Single edits to an antibody Fv modelled against an Arthrobacter DUF6318 protein

Target, a DUF6318 domain-containing protein from Arthrobacter (possibly one domain of it): MPKDASLKSQQGLEAFIPYWFETVSYAYETGDLEKIKSITSPECALCNAVFEDISSWTVEERWIVGGKLQVTKIEDRYVQTTSGGYAPYIFFSQEPLSYYSSGSLEGESDGIAEPTLWIPEVHYRAGAWHMVDLARPEGAKE

Starting Fv: VH: EVQLEQSGAELMKPGASVKISCKATGYSLTSSLIEWIKQRPGHSLEWIGEIFPKRGVLYYNEKVKGKVTFTADASSNTAYMQLSSLTSEDSAVYYCARRKDGYTYWGQGTTLTVSS VL: DIELTQSPATLSVTPGDSVSLSCRASQSVSYLLHWYQQKSHESPRLLIKYAKQLASGIPSRFSGSGSGTDFTLSINSVETEDFGVYFCQQRYSIPSTFGGGTKLDIK

Predicted complex (target, then binder):
Amino acid sequence: MPKDASLKSQQGLEAFIPYWFETVSYAYETGDLEKIKSITSPECALCNAVFEDISSWTVEERWIVGGKLQVTKIEDRYVQTTSGGYAPYIFFSQEPLSYYSSGSLEGESDGIAEPTLWIPEVHYRAGAWHMVDLARPEGAKE
Amino acid sequence: EVQLEQSGAELMKPGASVKISCKATGYSLTSSLIEWIKQRPGHSLEWIGEIFPKRGVLYYNEKVKGKVTFTADASSNTAYMQLSSLTSEDSAVYYCARRKDGYTYWGQGTTLTVSS
Amino acid sequence: DIELTQSPATLSVTPGDSVSLSCRASQSVSYLLHWYQQKSHESPRLLIKYAKQLASGIPSRFSGSGSGTDFTLSINSVETEDFGVYFCQQRYSIPSTFGGGTKLDIK
């Protein structure tokens, strides 16, 4: 983890964001969720769905190739949300994913080739930043 | 079906304040960015700013900072823009728009006329 | 602020002509550039999203190209319903900005 990512400041928050996405990429690559879960709130529904996808697939002779996430832009004014966290505007891309079982390709996902806007909720708790929610502001129809 | 319905035309005196509403139907207001756009007669579109009600965060164009206030009311599914200290430069059509794949959904516009 | 320069300001054509409208950004906006059509006394209508993608319900005679700083909206075989003003918009940086518009007139 970058040294700056532990600071309770705008600089710290903006260092934490890329680190969080790099840590998700590590989880895709290795199936190891320990680190990413330690910096993510159990309240993050989208995060939990991603973690379950990884953990349910990456057992024994199954693995995931690709899915690397990269933050390409952060726009942030370091202003608190109504719940006391921070919500920087972020853009990230994701490489395509391939799901393998015993050497056979079983599934694919296109990833996110062109970065789109996402707005997280990020809180500083007990000396560290935590991802609490991740939302796409172009939301689903209801 | 998704719709954004804006409040009706306003005729105001200089120095007054006005509040324009934008009611969303067919989706929850809190799930999307709502953006506000100004268009003076014969001019291009000007981005005023936006609000993401889910987070309670907002951005204003620096050109309108101090003149404009955004709010949103989840219970009525309505976004609001208040303009204060009106001048003739505020005479324009004002649009609200839902951010979805660009601005797929626009309100019908609210005409504001500020006269002496 | 990212400035969008549209050219030409006005373009006079006959129905059936093919045209290209330019939008140039003062710095890269990647692919986060959208095109709108506005007719008199109407709200703008989305034509092209993300530089190249045709919006739902828009005729295939419309197309978009470009990325970074140089973008083009093309209309193949202009129809009488296409006359109006066309705007480009970037949503890469805050503040979001629009071009000055291109008026497409009947010749």

The site combines strand residues of the target, including K73, E75, Y89, F91, I119, E121, D133 and A135, with loop residues such as R77, T81, T82, A87, P137 and E138. Binder residues carry a VH or VL prefix, and unprefixed residues belong to the target. Numbering runs sequentially along each chain and follows no antibody scheme. All structures and outcomes here are computed predictions, untested by experiment. Each variant is compared with the parent, the best design up to that point.

Once VH Y59R is introduced, the predicted interaction weakens sharply. The parent's tyrosine, in CDR-H2, lies against R77 and Y89. The arginine variant yields no reliable pose, so its contacts are unknown. A plausible reading is that a ring suits these two side chains, whereas a positive charge is unwelcome beside R77.

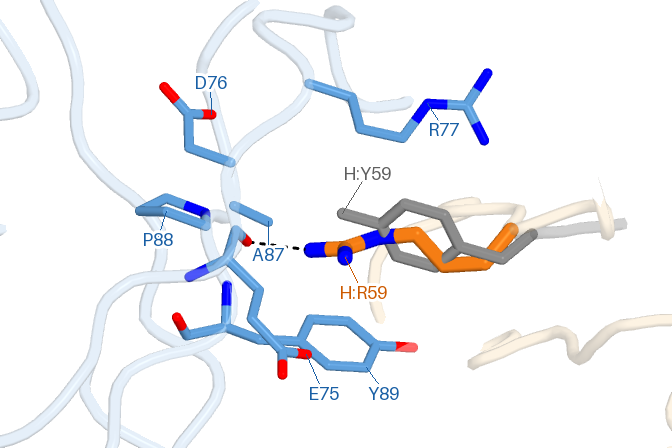
VH Y59R near R77 and Y89, with the old side chain in gray, the new one in orange and target residues in blue. Each close-up shows one of several predicted models, with close polar atoms joined by dashes; only those that persist from model to model count as bonds in the text.

It seems that VH F52L is strongly unfavorable to predicted binding. The phenylalanine, also in CDR-H2, covers I119 and P137, and with leucine the complex cannot be modelled with confidence. Both side chains are hydrophobic, so this patch probably needs the size or flat face of the ring.

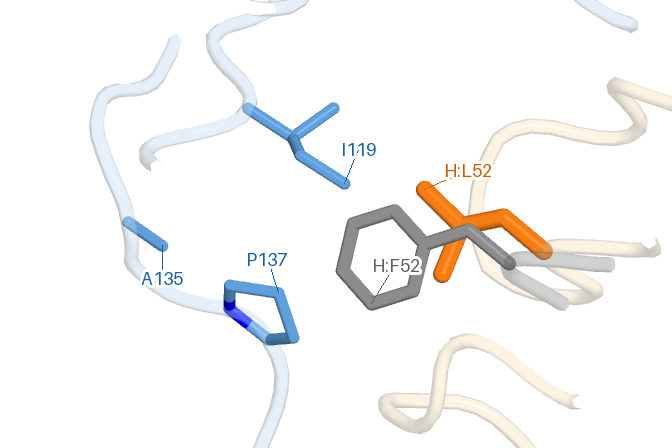
VH F52L with I119, A135 and P137.

VL Y31W is predicted to bind on par with the parent. This CDR-L1 tyrosine has no consistent contact, while tryptophan reaches F91 and P115. Elsewhere, VH K100 gains a salt bridge to E142 and VL I94 leaves Y89. The added contacts bring no evident benefit, and the edit is not kept.

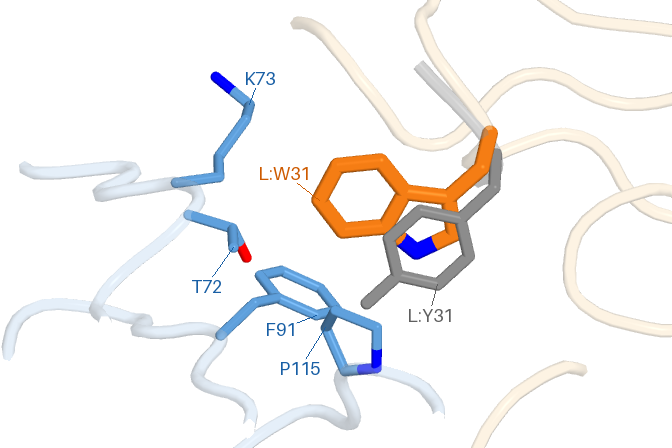
VL Y31W near F91 and P115, with the old binder overlaid on the new pose.

VL S93E appears not to matter for modelled binding. The serine, in CDR-L3, only grazes K73 and E75, and the glutamate settles on neither. VL L32 loses F91 and VL I94 loses Y89, without apparent cost. The starting design remains the parent.

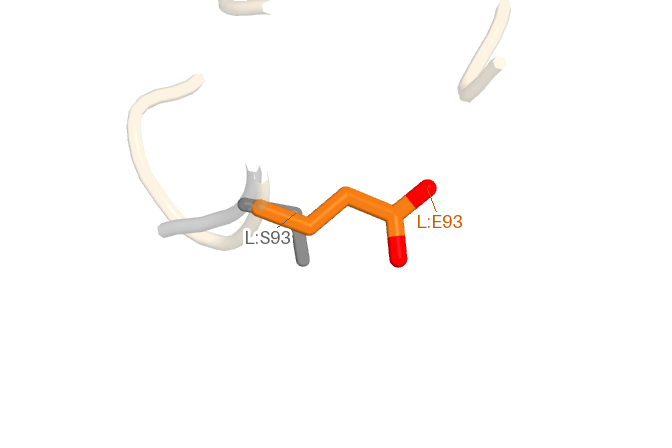
VL S93E, with the old binder overlaid on the new pose and no target residue close enough to draw.

With VH R55Y in place, the predicted interaction strengthens. The CDR-H2 arginine forms salt bridges with E121 and D133 and hydrogen bonds to the backbone of I119 and P120. Tyrosine gives these up but still rests against T81, A87, I119, E121 and D133, and it keeps the main-chain hydrogen bond with T82. It also forms a hydrogen bond to D133 and reaches A135, as VH F52 now does. Burying a charge costs desolvation energy, so a ring with a polar tip may suit this partly nonpolar pocket better. This variant becomes the parent.

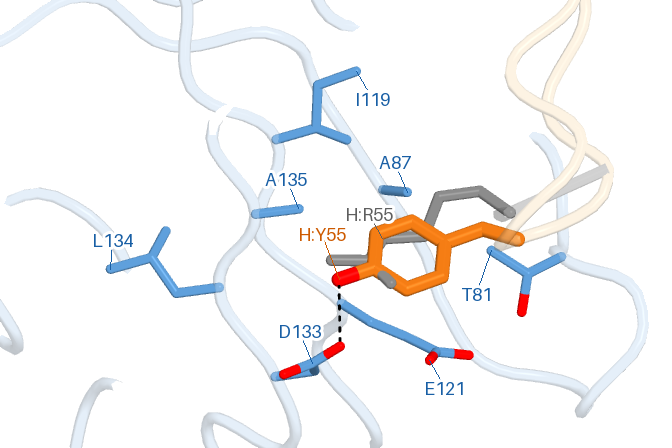
VH R55Y among T81, A87, I119, E121, D133 and A135.

VL L32F seems inconsequential for predicted binding. The CDR-L1 leucine contacts F91, and phenylalanine adds K73. The pose shifts, bringing VH S28 and VH S31 into hydrogen bonds with E138, while VL I94 loses Y89 and its backbone hydrogen bond to E75. Gains and losses may cancel, and the parent is unchanged.

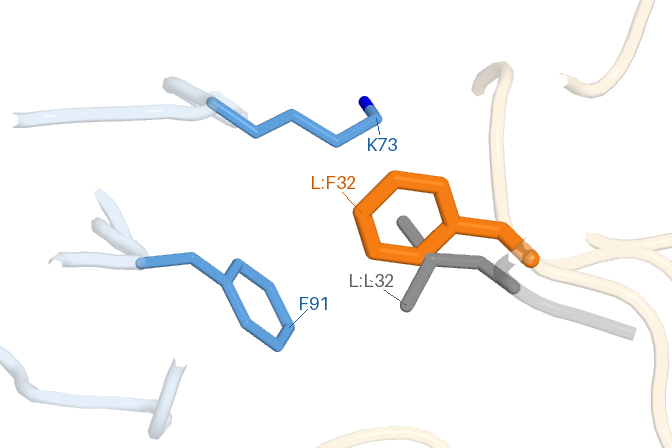
VL L32F with K73 and F91, the old binder overlaid on the new pose.

VH V57I is likely to bind more tightly than the parent in the model. Valine at this CDR-H2 position only skims T81 and A87, whereas isoleucine sits against both. Its extra carbon presumably fills a small gap while preserving the β-branched shape. VL Y50 also picks up T116. The edit is carried forward alongside VH R55Y.

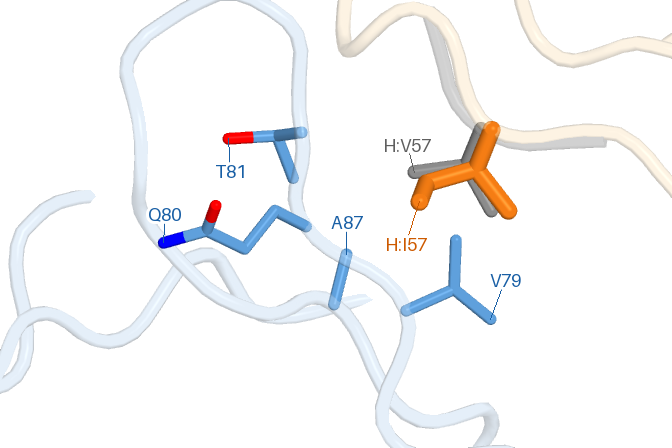
VH V57I beside V79, T81 and A87.

VH T104D appears to hurt predicted binding. Neither residue at this CDR-H3 position makes lasting contact with the target, so direct contacts do not explain the result. The pose moves, and despite new contacts at E138, VH F52 and VH Y55 lose A135 and VH Y59 loses Y89. The effect may be indirect, through the loop's conformation. The threonine stays.

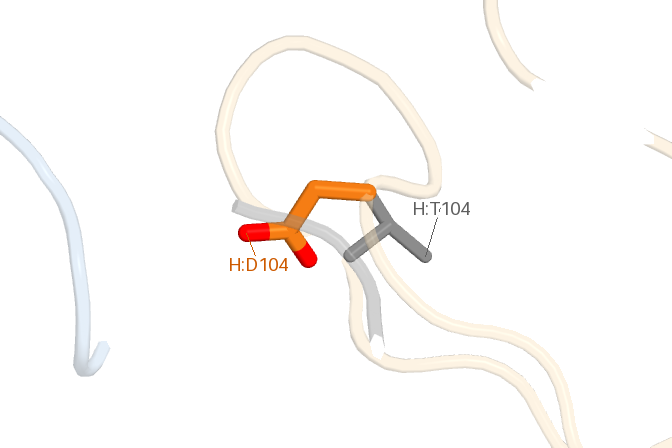
VH T104D, with no target residue near enough to be shown.

Introducing VL Y92R greatly weakens the modelled interaction. The CDR-L3 tyrosine lies along K73 and has a backbone hydrogen bond to it. Arginine still touches K73 but loses that bond and places a positive charge beside the lysine. In the altered pose, new salt bridges join VH E50 to R77 and VH R99 to E75, but CDR-H2 loses contacts with A135 and T81. The lost bond and charge repulsion probably both contribute, and the edit is dropped.

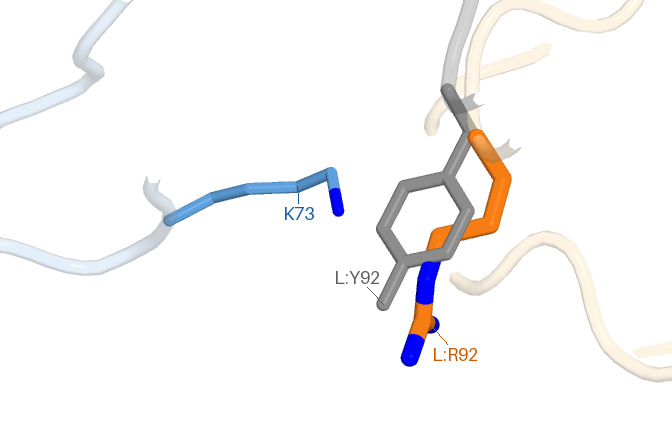
VL Y92R beside K73, with the old binder overlaid on the new pose.

VH G56T looks highly unfavorable to predicted binding. The CDR-H2 glycine sits at the edge of contact with T82, and threonine presses against that residue. The main-chain hydrogen bond between VH Y55 and T82 disappears, and VH I57 trades T81 for V79. A side chain here may crowd the target loop or disfavor a backbone conformation that glycine adopts easily. The glycine is retained.

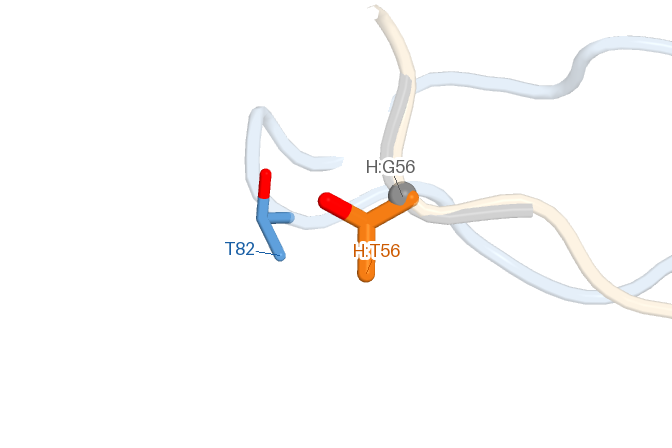
VH G56T next to T82.

The reversion VH Y55R is predicted to bind more loosely than the parent. Arginine recovers its salt bridges to E121 and D133 and its hydrogen bonds to the target backbone. However, the pose shifts, this position and VH F52 both lose A135, and VH I57 loses A87. The preference for tyrosine thus holds with either valine or isoleucine at VH 57, and tyrosine stays.

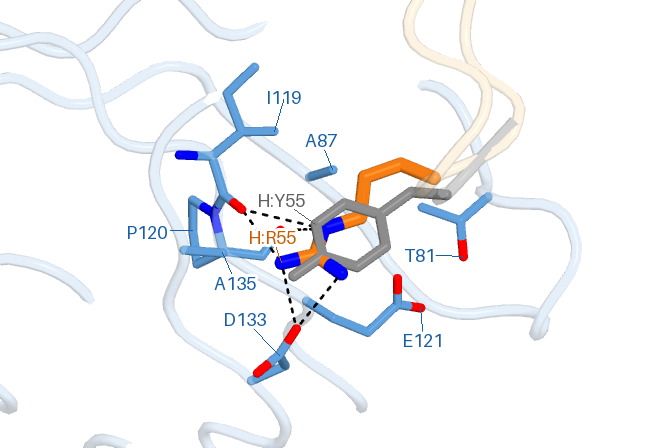
VH Y55R among T81, I119, P120, E121, D133 and A135.

VL I94M seems to make little difference to computed binding. Both residues at this CDR-L3 position contact E75 and Y89 and form a backbone hydrogen bond to E75. The longer methionine also reaches R77, and VH V2 and VH Y105 meet E142. Isoleucine apparently supplies what is needed already, and it is kept.

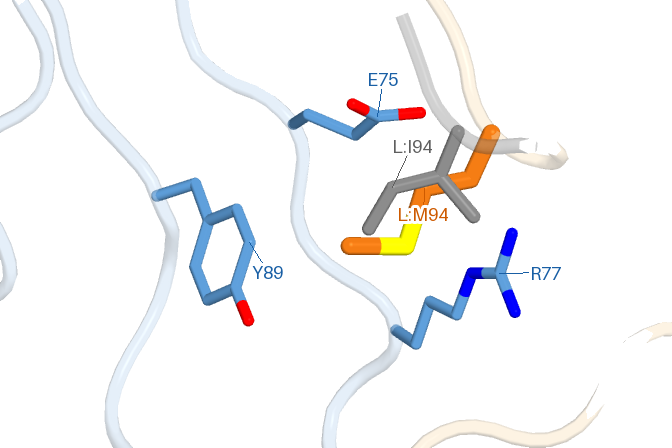
VL I94M with E75, R77 and Y89.

After VL L32S is introduced, the predicted interaction persists essentially unaltered. Serine is too short to do more than brush F91, which leucine contacts fully. VL Y92 now touches F91 and may compensate. The parent does not change.

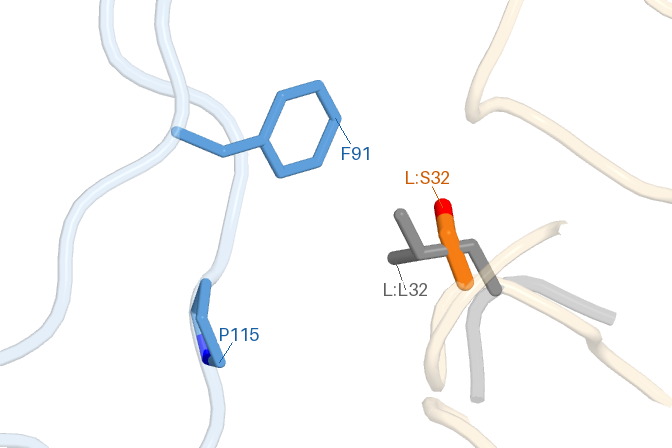
VL L32S near F91 and P115.

It seems that VL L32I has no appreciable effect on predicted binding. Isoleucine contacts F91 as leucine does. Since phenylalanine and serine are also tolerated, this side chain probably contributes little, and leucine remains.

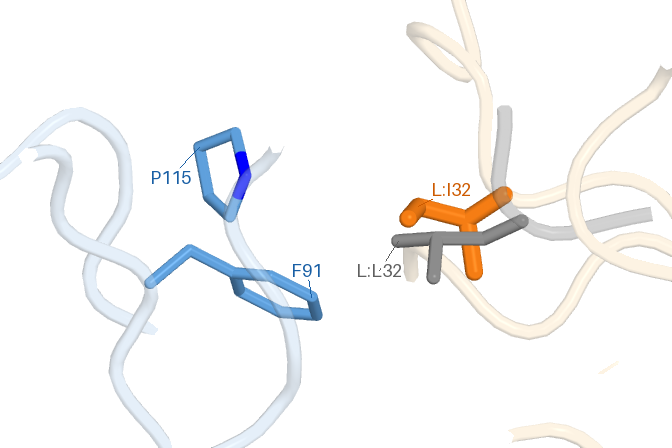
VL L32I near F91 and P115.

VH G56K is expected to bind far more loosely than the parent. Lysine lies against T82, which glycine scarcely reaches, and VH Y55 loses both its contact with T81 and its main-chain bond to T82. VL Y50 also loses its hydrogen bond to E138. Threonine and lysine differ in shape and charge yet disrupt the same bond to T82, which suggests that the position needs glycine. The edit is discarded.

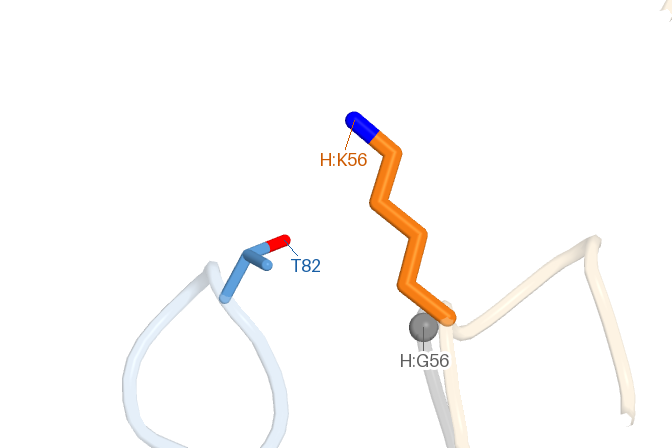
VH G56K next to T82.

VH D101N appears neutral for modelled binding. The CDR-H3 aspartate makes only marginal contact with E138 and G139. Asparagine removes a negative charge near E138, forms a main-chain hydrogen bond with it and touches K141. These residues lie near the end of the target chain, where flexibility may limit the value of new contacts. The edit is not adopted.

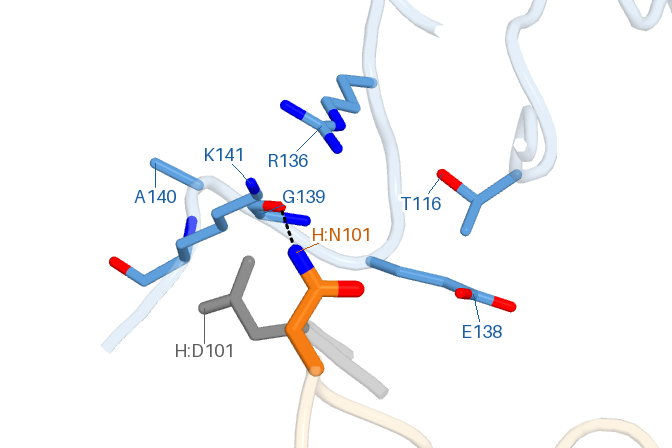
VH D101N near E138, G139 and K141, with the old binder overlaid on the new pose.

Once VL Y92P is introduced, the predicted interaction weakens. Proline keeps contact with K73 but lacks the tyrosine's backbone hydrogen bond to it, and VH D101 comes close to the like-charged E138. Both replacements at VL 92 lose this bond and the aromatic ring, so either feature may matter. The larger penalty for arginine is consistent with added repulsion from K73. The tyrosine is kept.

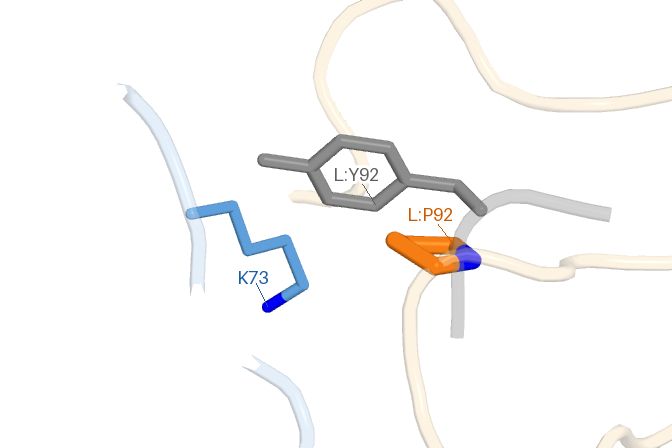
VL Y92P beside K73.

The best design overall is VH R55Y + VH V57I. It has a confidently modelled interface and is predicted to bind far better than the starting Fv.

Final Fv: VH: EVQLEQSGAELMKPGASVKISCKATGYSLTSSLIEWIKQRPGHSLEWIGEIFPKYGILYYNEKVKGKVTFTADASSNTAYMQLSSLTSEDSAVYYCARRKDGYTYWGQGTTLTVSS VL: DIELTQSPATLSVTPGDSVSLSCRASQSVSYLLHWYQQKSHESPRLLIKYAKQLASGIPSRFSGSGSGTDFTLSINSVETEDFGVYFCQQRYSIPSTFGGGTKLDIK

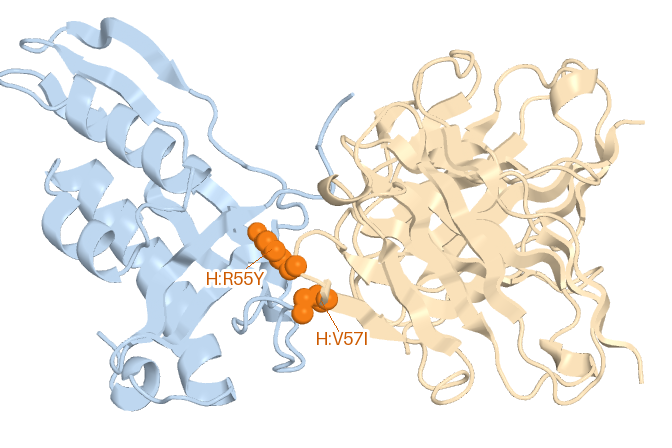
The final complex, with the target in pale blue, the binder in pale orange and the side chains of VH Y55 and VH I57 as orange spheres.

For this target, the predictions favor an interface built on close, largely aromatic packing by CDR-H2. They call for phenylalanine at VH 52 over I119, A135 and P137, and for tyrosine at VH 55, where the ring covers a partly nonpolar pocket and a hydrogen bond reaches D133. They also favor glycine at VH 56 beside T82, isoleucine at VH 57 against T81 and A87, and tyrosine at VH 59 against R77 and Y89. On the light chain, the preference is for tyrosine at VL 92, with its backbone bond to K73. The final model also pairs VH E50 with Y89, VH K54 with D133, and VH R99 and VL Y50 with E138, although no variant tests these positions.

The edits tried at VL 31, 32, 93 and 94 and at VH 101 leave predicted binding about the same, even when they add contacts. The predictions argue against arginine beside R77 or K73, leucine in place of the ring at VH 52, a side chain at VH 56, proline at VL 92 and aspartate at VH 104. At VH 55, they favor tyrosine over arginine despite the salt bridges that arginine offers.